# A nanobody interface with ribosomal protein bL21

The starting design was a nanobody (VHH) modelled against the large ribosomal subunit protein bL21 from the Terrabacteria group. It sat on several target strands and the adjoining loops, which it met with its CDR3 and one face of its framework.

Target sequence: MYAVVRSGTRSYRVEEGATITVDRRAGDAGETVILDQVLLFADGVRVRAGTPFVTDAIVTAQIVGHGRGPKIRVFKYKNKTRSRKTRGHRQDETTLRITKIEA

Starting nanobody: EVQLVESGGGLVKPGGSLRLSCAASGFTSSPDFMAWFRQAPGKEREFVSAINGGGNINYADSVKGRFTISRDNAKNSLYLQMNSLRAEDTAVYYCAALEEGKGGEWDLYWGQGTLVTVSS

Folding the sequences together gives this model.
Amino acid sequence: MYAVVRSGTRSYRVEEGATITVDRRAGDAGETVILDQVLLFADGVRVRAGTPFVTDAIVTAQIVGHGRGPKIRVFKYKNKTRSRKTRGHRQDETTLRITKIEA
Amino acid sequence: EVQLVESGGGLVKPGGSLRLSCAASGFTSSPDFMAWFRQAPGKEREFVSAINGGGNINYADSVKGRFTISRDNAKNSLYLQMNSLRAEDTAVYYCAALEEGKGGEWDLYWGQGTLVTVSS
């Protein structure tokens, strides 16, 4: 049994008990969140697809924590011929544990 | 750009046969999941048949034994052979594909649909 859910601008294939990392969401660790933008549901017997979302389908998750993605740094020396600068570009992220899929 | 284009729909008498095709283009690799869905006027879009990335095939109970799904990976095409057609098979038939992207995201794509009418 799995669902494909949208969170933010991205979609994820999830199963009960799975952990996914999504774009940062509000809430504290341990808090329950609802992912109701379900694009597809499959349980080995039924397959349902939304136009755009599957009616009455819900994915329940718990916030495990928050973090940031990888950072890329670029350096140039200023004291010789170039300025030193540091660039970081990270995506703030939330880790969710999928506790229940209902459709 | 990903595109799915269905063809092969038409008018057929009960008991007849049709073969639907779905030409897929713009995918970076073969989709993991390809499927046929159908939608009659005023109803929700319902599952017909799928081929998963592992090659497993599923059918809705209403079409088992009458419909056969197949896939040609070389042509990136999906087919649905529909036999013993009934009036309740009348619908617009849609091709769908689910692709895993390089970042682990999943995208669900739909075609424009092809109309199948089963009528005397």
């Amino acid at each position: 049994m799995y669902a494909v859910v949208r969170s933010g601008t991205r979609s994820y294939r999830v199963e009960e008990g799975a952990t996914i990392t999504v774009d940062r969401r509000a809430g504290d660790a341990g808090e329950t969140v609802i992912l109701d933008q379900v694009l597809l549901f499959a349980d080995g017997v039924r397959v349902r697809a939304g136009t755009p979302f599957v009616t009455d389908a819900i994915v329940t998750a718990q916030i495990v924590g928050h973090g940031r993605g990888p950072k890329i740094r670029v350096f140039k020396y200023k004291n010789k011929t170039r300025s030193r600068k540091t660039r970081g570009h990270r995506q703030d992220e939330t880790t969710l544990r999928i506790t229940k899929i209902e459709a | 750009e990903v595109q799915l284009v269905e063809s092969g729909g038409g008018l057929v008498k009960p008991g007849g046969s049709l073969r639907l095709s779905c030409a897929a283009s713009g995918f970076t690799s073969s989709p993991d999941f390809m499927a046929w869905f159908r939608q009659a006027p005023g109803k929700e879009r319902e599952f017909v048949s799928a081929i998963n990335g592992g090659g497993n095939i599923n059918y809705a109970d209403s079409v088992k034994g009458r419909f056969t799904i197949s896939r040609d990976n070389a042509k990136n095409s999906l087919y649905l052979q529909m036999n013993s057609l009934r009036a309740e098979d009348t619908a617009v038939y849609y091709c769908a594909a689910l692709e895993e992207g390089k970042g682990g995201e999943w995208d669900l794509y739909w075609g424009q649909g092809t109309l199948v009418t089963v009528s005397s």

Residues are numbered sequentially along each chain, not by an antibody scheme. Every structure and outcome here reflects how a prediction model saw the interface, and none was measured in a laboratory.

In the binder's CDR3, Gly103 made a backbone hydrogen bond to target Arg10, and Glu105 formed a salt bridge with the same arginine. Binder Trp106 paired backbone to backbone with target Ser11 and lay against Tyr12 and Arg13. Binder Leu98 and Leu108 rested on target Val4 and Leu39, respectively.

From the framework, Phe37 and Trp110 met target Ala49, Phe47 covered target Val47, Arg45 leaned on target Thr51, and Glu44 hydrogen-bonded to target Thr55. A script chose the mutations, applying each round's changes to the running best.

## CDR2 and the span of CDR3

Round 1 combined Asn58 to Ile in the binder's CDR2 with Glu105 to Asp in CDR3, and the pair ranked better than the start. Asn58 had held no steady contact, whereas Ile58 settled against the target loop at Gly44 and Val45, a natural place for a nonpolar side chain. Asp105, one carbon shorter than glutamate, gave up the salt bridge but still lay against target Arg10 and hydrogen-bonded to the backbone of Ser11. Binder Phe33 also picked up target Leu40. Either mutation could have supplied the gain, and both were carried forward.

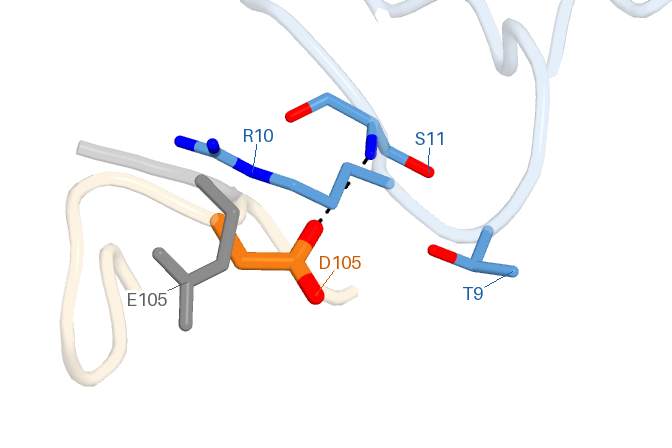
Glu105 to Asp beside target Thr9, Arg10 and Ser11, with the old side chain in gray, the new one in orange and target residues in blue. These views use one predicted model apiece and draw its polar contacts as dashes; some don't hold up in repeat predictions, and the text doesn't count them.

In round 2, Leu98 to Glu in CDR3 was strongly disfavored by the calculation. The leucine had rested on target Val4, and with glutamate the nanobody could no longer be placed with confidence. Pressing a charged group against a valine probably cost it its surrounding water and offered nothing in return. Leu98 stayed.

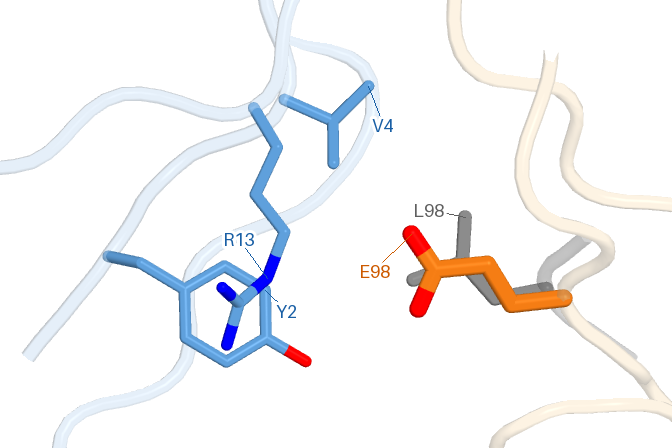
Leu98 to Glu, overlaid on the earlier pose, with target Tyr2, Val4 and Arg13.

Round 3 changed the next CDR3 residue, Glu99 to Ile, and the ranking hardly moved. Neither side chain kept a steady hold on the target, which may explain why exchanging a charge for a hydrocarbon mattered so little here. The mutation was not kept.

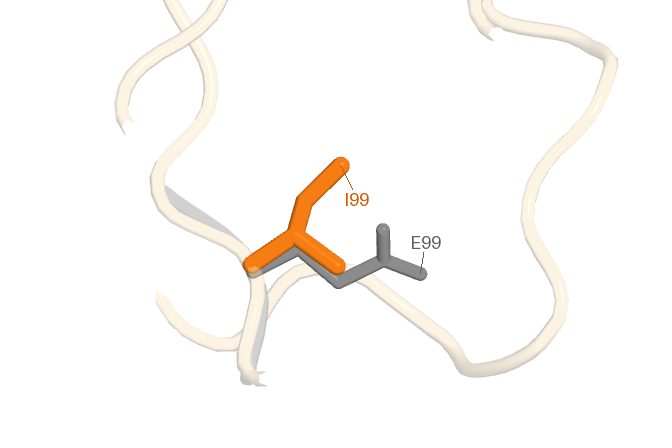
Glu99 to Ile, with no target residue near enough to be drawn.

Round 4 paired Ile58 to Tyr in CDR2 with Gly104 to Trp in CDR3, and the modelled interface deteriorated sharply. Ile58 had fitted against target Gly44 and Val45, while Gly104 had only grazed target Ser11. The variant had no reliable pose from which to read new contacts. Either large ring might have crowded its site, or the loss of glycine might have strained CDR3, but these effects could not be separated. Both mutations were dropped.

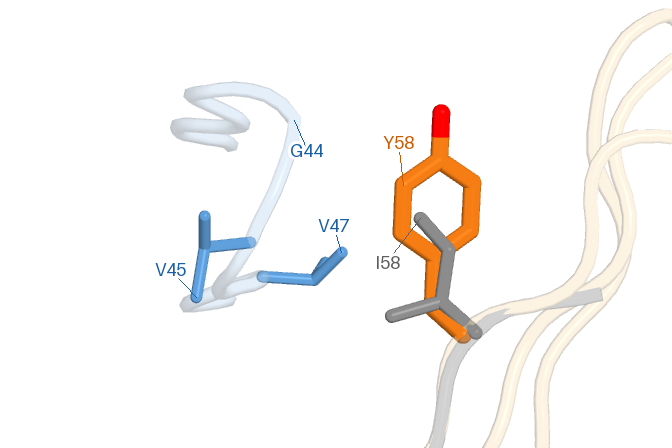
Ile58 to Tyr alongside target Gly44, Val45 and Val47.

## The surface around target Leu40 and Val47

Round 5 introduced Phe33 to Leu in CDR1 and Leu108 to Tyr in CDR3, a combination that was far inferior by the score. Both original side chains had touched target Leu40, so the round altered the same nonpolar patch from separate loops. No trustworthy placement emerged, and this round alone could not show which mutation was responsible. The running best was unchanged.

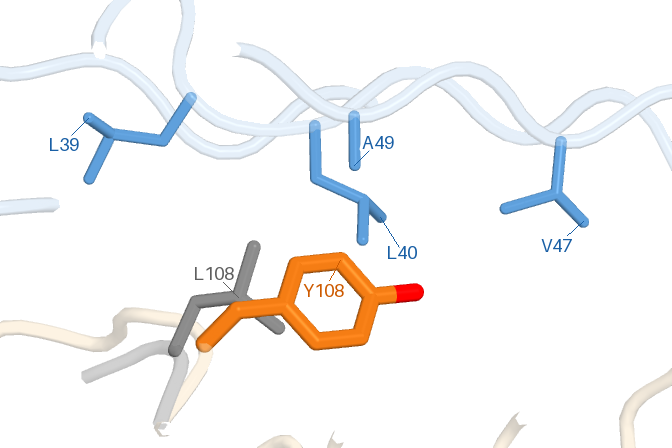
Leu108 to Tyr, overlaid on the earlier pose, with target Leu39, Leu40, Val47 and Ala49.

Round 6 made Phe33 to Leu alone, which was predicted to boost binding. Where the phenylalanine had met target Leu40, the leucine met target Val47. The framework also gained contacts, with binder Phe37 reaching target Val47 and binder Phe47 reaching target Arg46. A smaller nonpolar residue may have let this face settle more closely, and Leu33 joined the running best.

The comparison also pointed to Leu108 to Tyr as the damaging change in round 5, at least alongside Leu33. Tyrosine was plausibly too long or too polar for that spot.

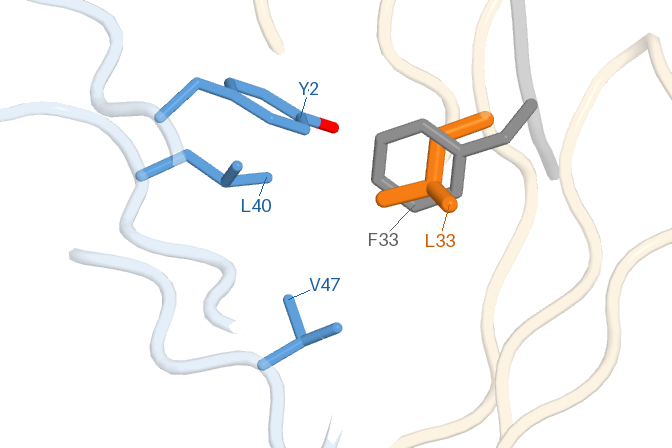
Phe33 to Leu near target Tyr2, Leu40 and Val47.

In round 7, Ile58 to Leu in CDR2 came out about level with the running best. Leucine preserved the contacts with target Gly44 and Val45 and added Arg46, without apparent benefit. The loop seemed to accept either branching pattern in an aliphatic side chain of this size. Ile58 was retained.

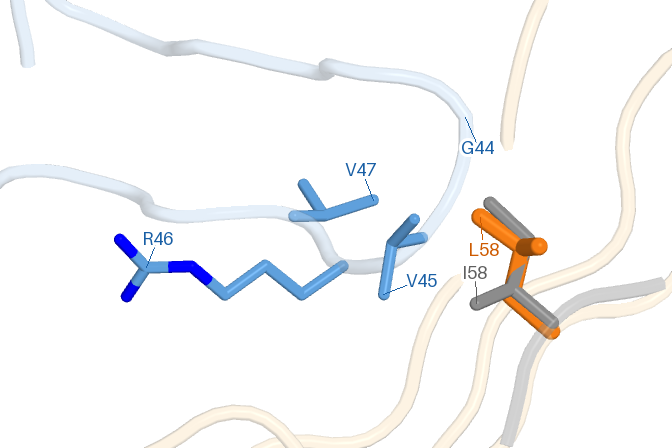
Ile58 to Leu with target Gly44, Val45, Arg46 and Val47.

Round 8 brought together Leu33 to Asn in CDR1 and Leu98 to Ile in CDR3, and it ranked far worse. Leu33 had covered target Val47, and Leu98 had lain against target Tyr2 and Val4, but the variant's position on the target was uncertain. Asparagine would put a polar amide on a nonpolar surface, while isoleucine branches nearer the backbone and might fit differently from leucine. Either or both could have caused the loss, and neither was adopted.

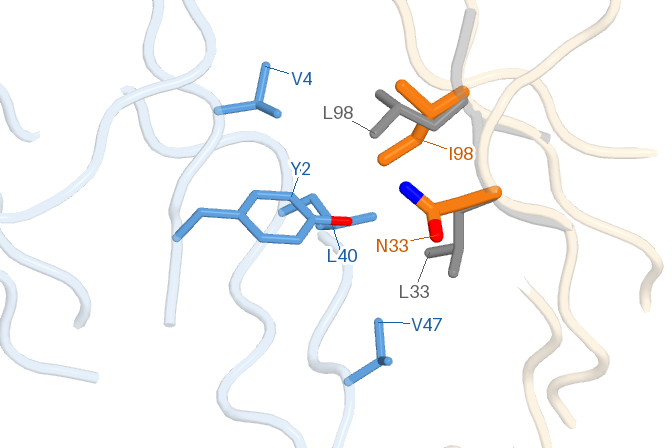
Leu98 to Ile and Leu33 to Asn, overlaid on the earlier pose, with target Tyr2, Val4, Leu40 and Val47.

Ile58 to Trp, the CDR2 mutation of round 9, was predicted to diminish binding. Tryptophan still touched target Gly44 and Val45 and even added a hydrogen bond to the Gly44 backbone, so the contacts alone did not explain the decline. Taken with the neutral leucine result, it suggested that this loop suited a medium aliphatic group better than a bulky ring. The tyrosine in round 4 was consistent with that reading, though it was never tested alone. Isoleucine stayed.

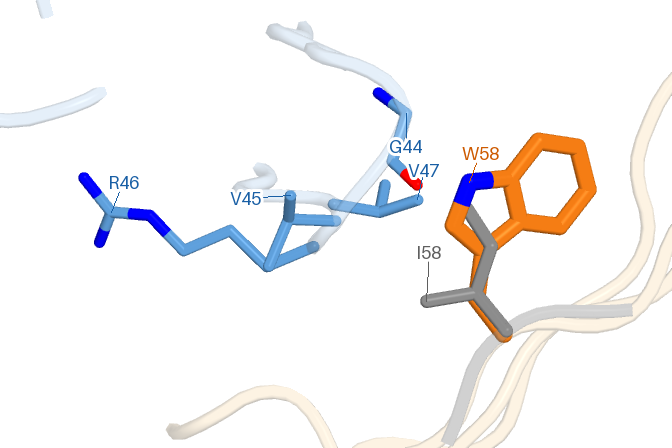
Ile58 to Trp next to target Gly44, Val45, Arg46 and Val47.

## CDR3 along the target strand from Arg10 to Arg13

Round 10 changed binder Asp105 to His, and the calculation disfavored it. Histidine hydrogen-bonded to target Arg10 and lay against Arg10 and Tyr12, but it lacked the aspartate's bond to the Ser11 backbone. Binder Gly103 also lost its backbone bond to target Arg10, although binder Phe37 gained a contact with target Arg48. The new interactions apparently did not make up for those that had aligned CDR3 with the strand, and losing a negative charge beside arginine may have added to the cost. Asp105 remained.

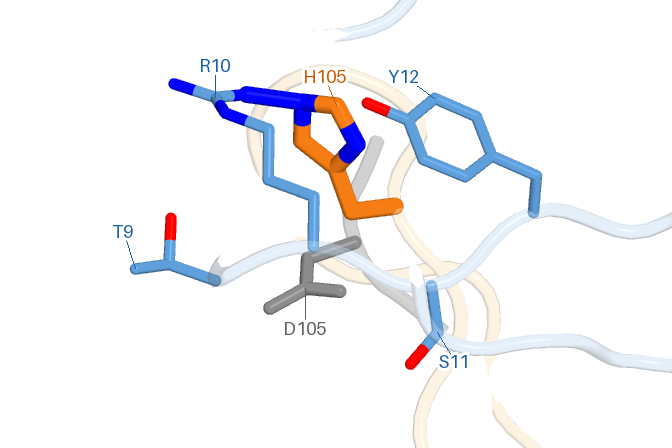
Asp105 to His with target Thr9, Arg10, Ser11 and Tyr12.

With Asp105 to Ala in round 11, the design was inferior by the score. Alanine still touched target Arg10, but its methyl group could not hydrogen-bond to Ser11, and binder Trp106 stopped packing against that serine. Histidine and alanine differ greatly in size, yet both removed the charge and the Ser11 bond, which made those features the likely source of aspartate's advantage. The running best kept its aspartate.

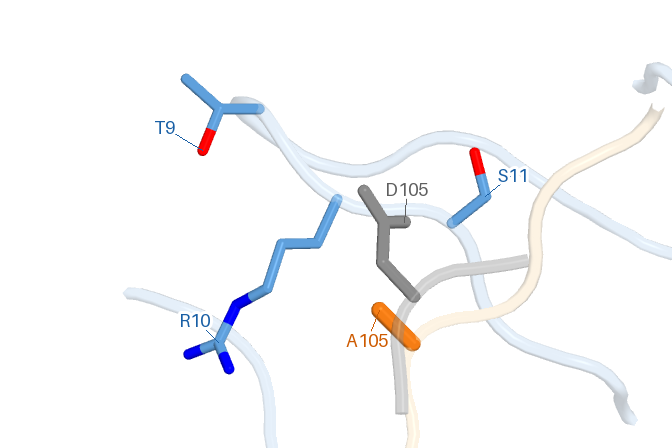
Asp105 to Ala beside target Thr9, Arg10 and Ser11.

Round 12 took the neighbouring binder residue from Trp106 to His, which was predicted to diminish binding greatly. Tryptophan had spread across target Ser11, Tyr12 and Arg13 while its backbone bonded to that of Ser11. With histidine, the prediction settled on no dependable arrangement. Histidine could in principle make the same backbone bond, so the broad indole surface was probably what held this segment in place. The mutation was discarded.

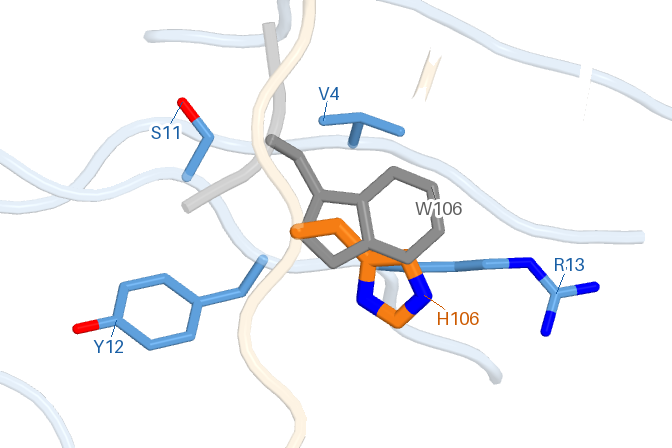
Trp106 to His with target Val4, Ser11, Tyr12 and Arg13.

## Loop positions around the rim

Round 13, Ile57 to Thr in CDR2, was neither favored nor disfavored. Neither residue engaged the target steadily. The adjacent binder Ile58 exchanged its contact with target Val45 for one with Arg46, apparently an even trade. Ile57 was left in place.

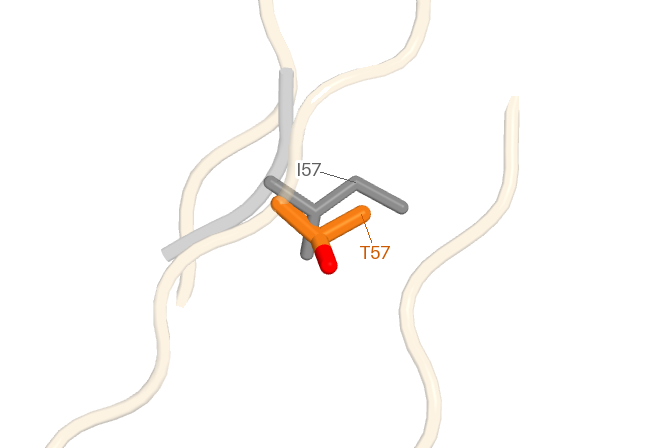
Ile57 to Thr, with no target residue within drawing range.

In round 14, Gly104 to Ser in CDR3 ranked about the same as the running best. Glycine had brushed target Arg10 and Ser11, and serine made only a glancing contact with Ser11. Glycine therefore did not seem essential, although room for serine did not imply room for the tryptophan of round 4. The change was not carried forward.

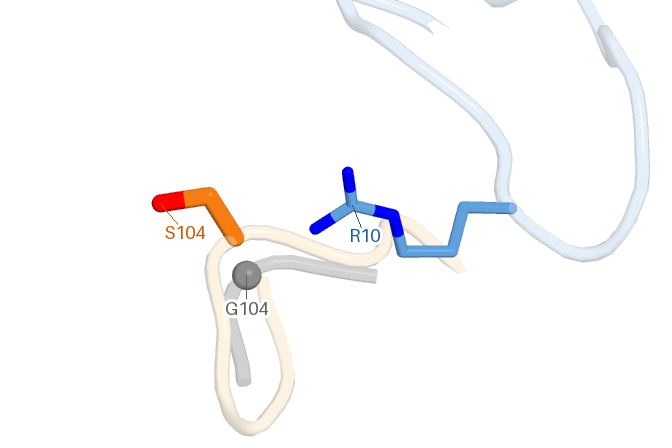
Gly104 to Ser near target Arg10.

Round 15 made Pro31 to Ile in CDR1, and the modelled interface improved. Position 31 had no stable target contact before or after. Elsewhere, binder Trp110 gained a hydrogen bond to the backbone of target Gly50, while packing was lost between binder Trp106 and target Ser11 and between binder Leu108 and target Leu40. Removing proline's backbone constraint may have let the nanobody sit differently, though the mixed contact changes did not establish a cause. This variant became the running best.

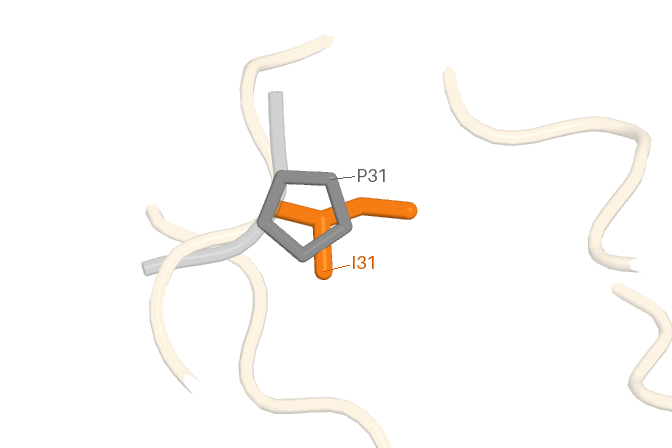
Pro31 to Ile, with no target residue close enough to appear.

Round 16 combined Gly53 to Leu in CDR2 with Asp107 to Gly in CDR3, and the calculation favored the pair. Neither position had a persistent target contact in either form, so the contacts did not explain the gain. An effect on loop shape or charge was possible, but neither mutation could be credited individually. Both were kept.

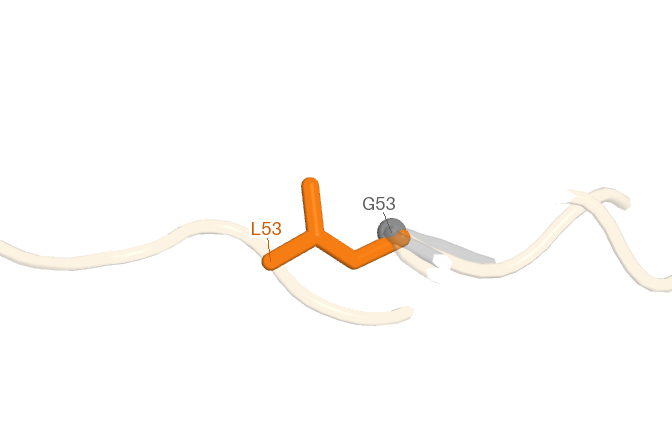
Gly53 to Leu, with no target residue near enough to be shown.

## The whole interface

The round 16 design was the overall best, ranking far better than the start and having a confidently predicted interface. It carried Pro31 to Ile, Phe33 to Leu, Gly53 to Leu, Asn58 to Ile, Glu105 to Asp and Asp107 to Gly.

Final nanobody: EVQLVESGGGLVKPGGSLRLSCAASGFTSSIDLMAWFRQAPGKEREFVSAINLGGNIIYADSVKGRFTISRDNAKNSLYLQMNSLRAEDTAVYYCAALEEGKGGDWGLYWGQGTLVTVSS

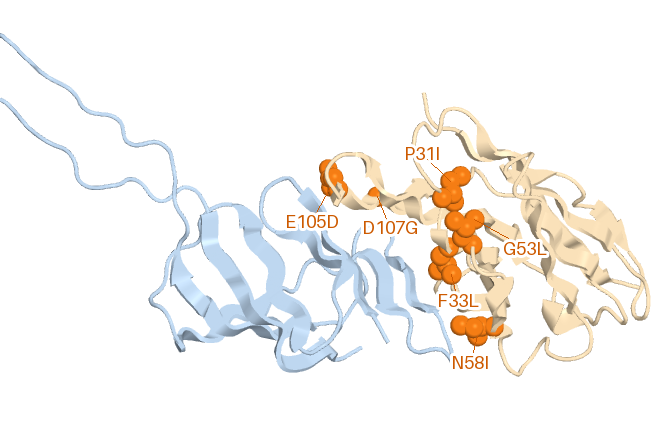
The whole final complex, with the target in pale blue, the binder in pale orange and side chains that differ from the start as orange spheres.

The predictions favored medium aliphatic side chains on the target's nonpolar surface. In the final design, binder Leu33 covered target Leu40 and Val47, Leu98 met target Val4, and Leu108 met target Leu39 and Ala49. Binder Ile58 lay on target Gly44 and Val45, where leucine did about as well. Framework residues Phe37, Arg45, Phe47 and Trp110 supported this surface along the target stretch from Arg46 to Thr51, though none was varied.

Along the target strand from Arg10 to Arg13, the calculation preferred a short acidic side chain at binder position 105, able to bond to the Ser11 backbone, and the broad ring of tryptophan at 106. Binder positions 57, 99 and 104 each tolerated a substitution without benefit, while other changes outside direct contact improved the ranking.

The predictions argued against a negative charge at binder position 98, bulky aromatics at 58 or 108, histidine or alanine at 105, and a smaller ring at 106. Asn33, Ile98 and Trp104 appeared only in strongly disfavored pairs, so they remained suspect without being individually ruled out.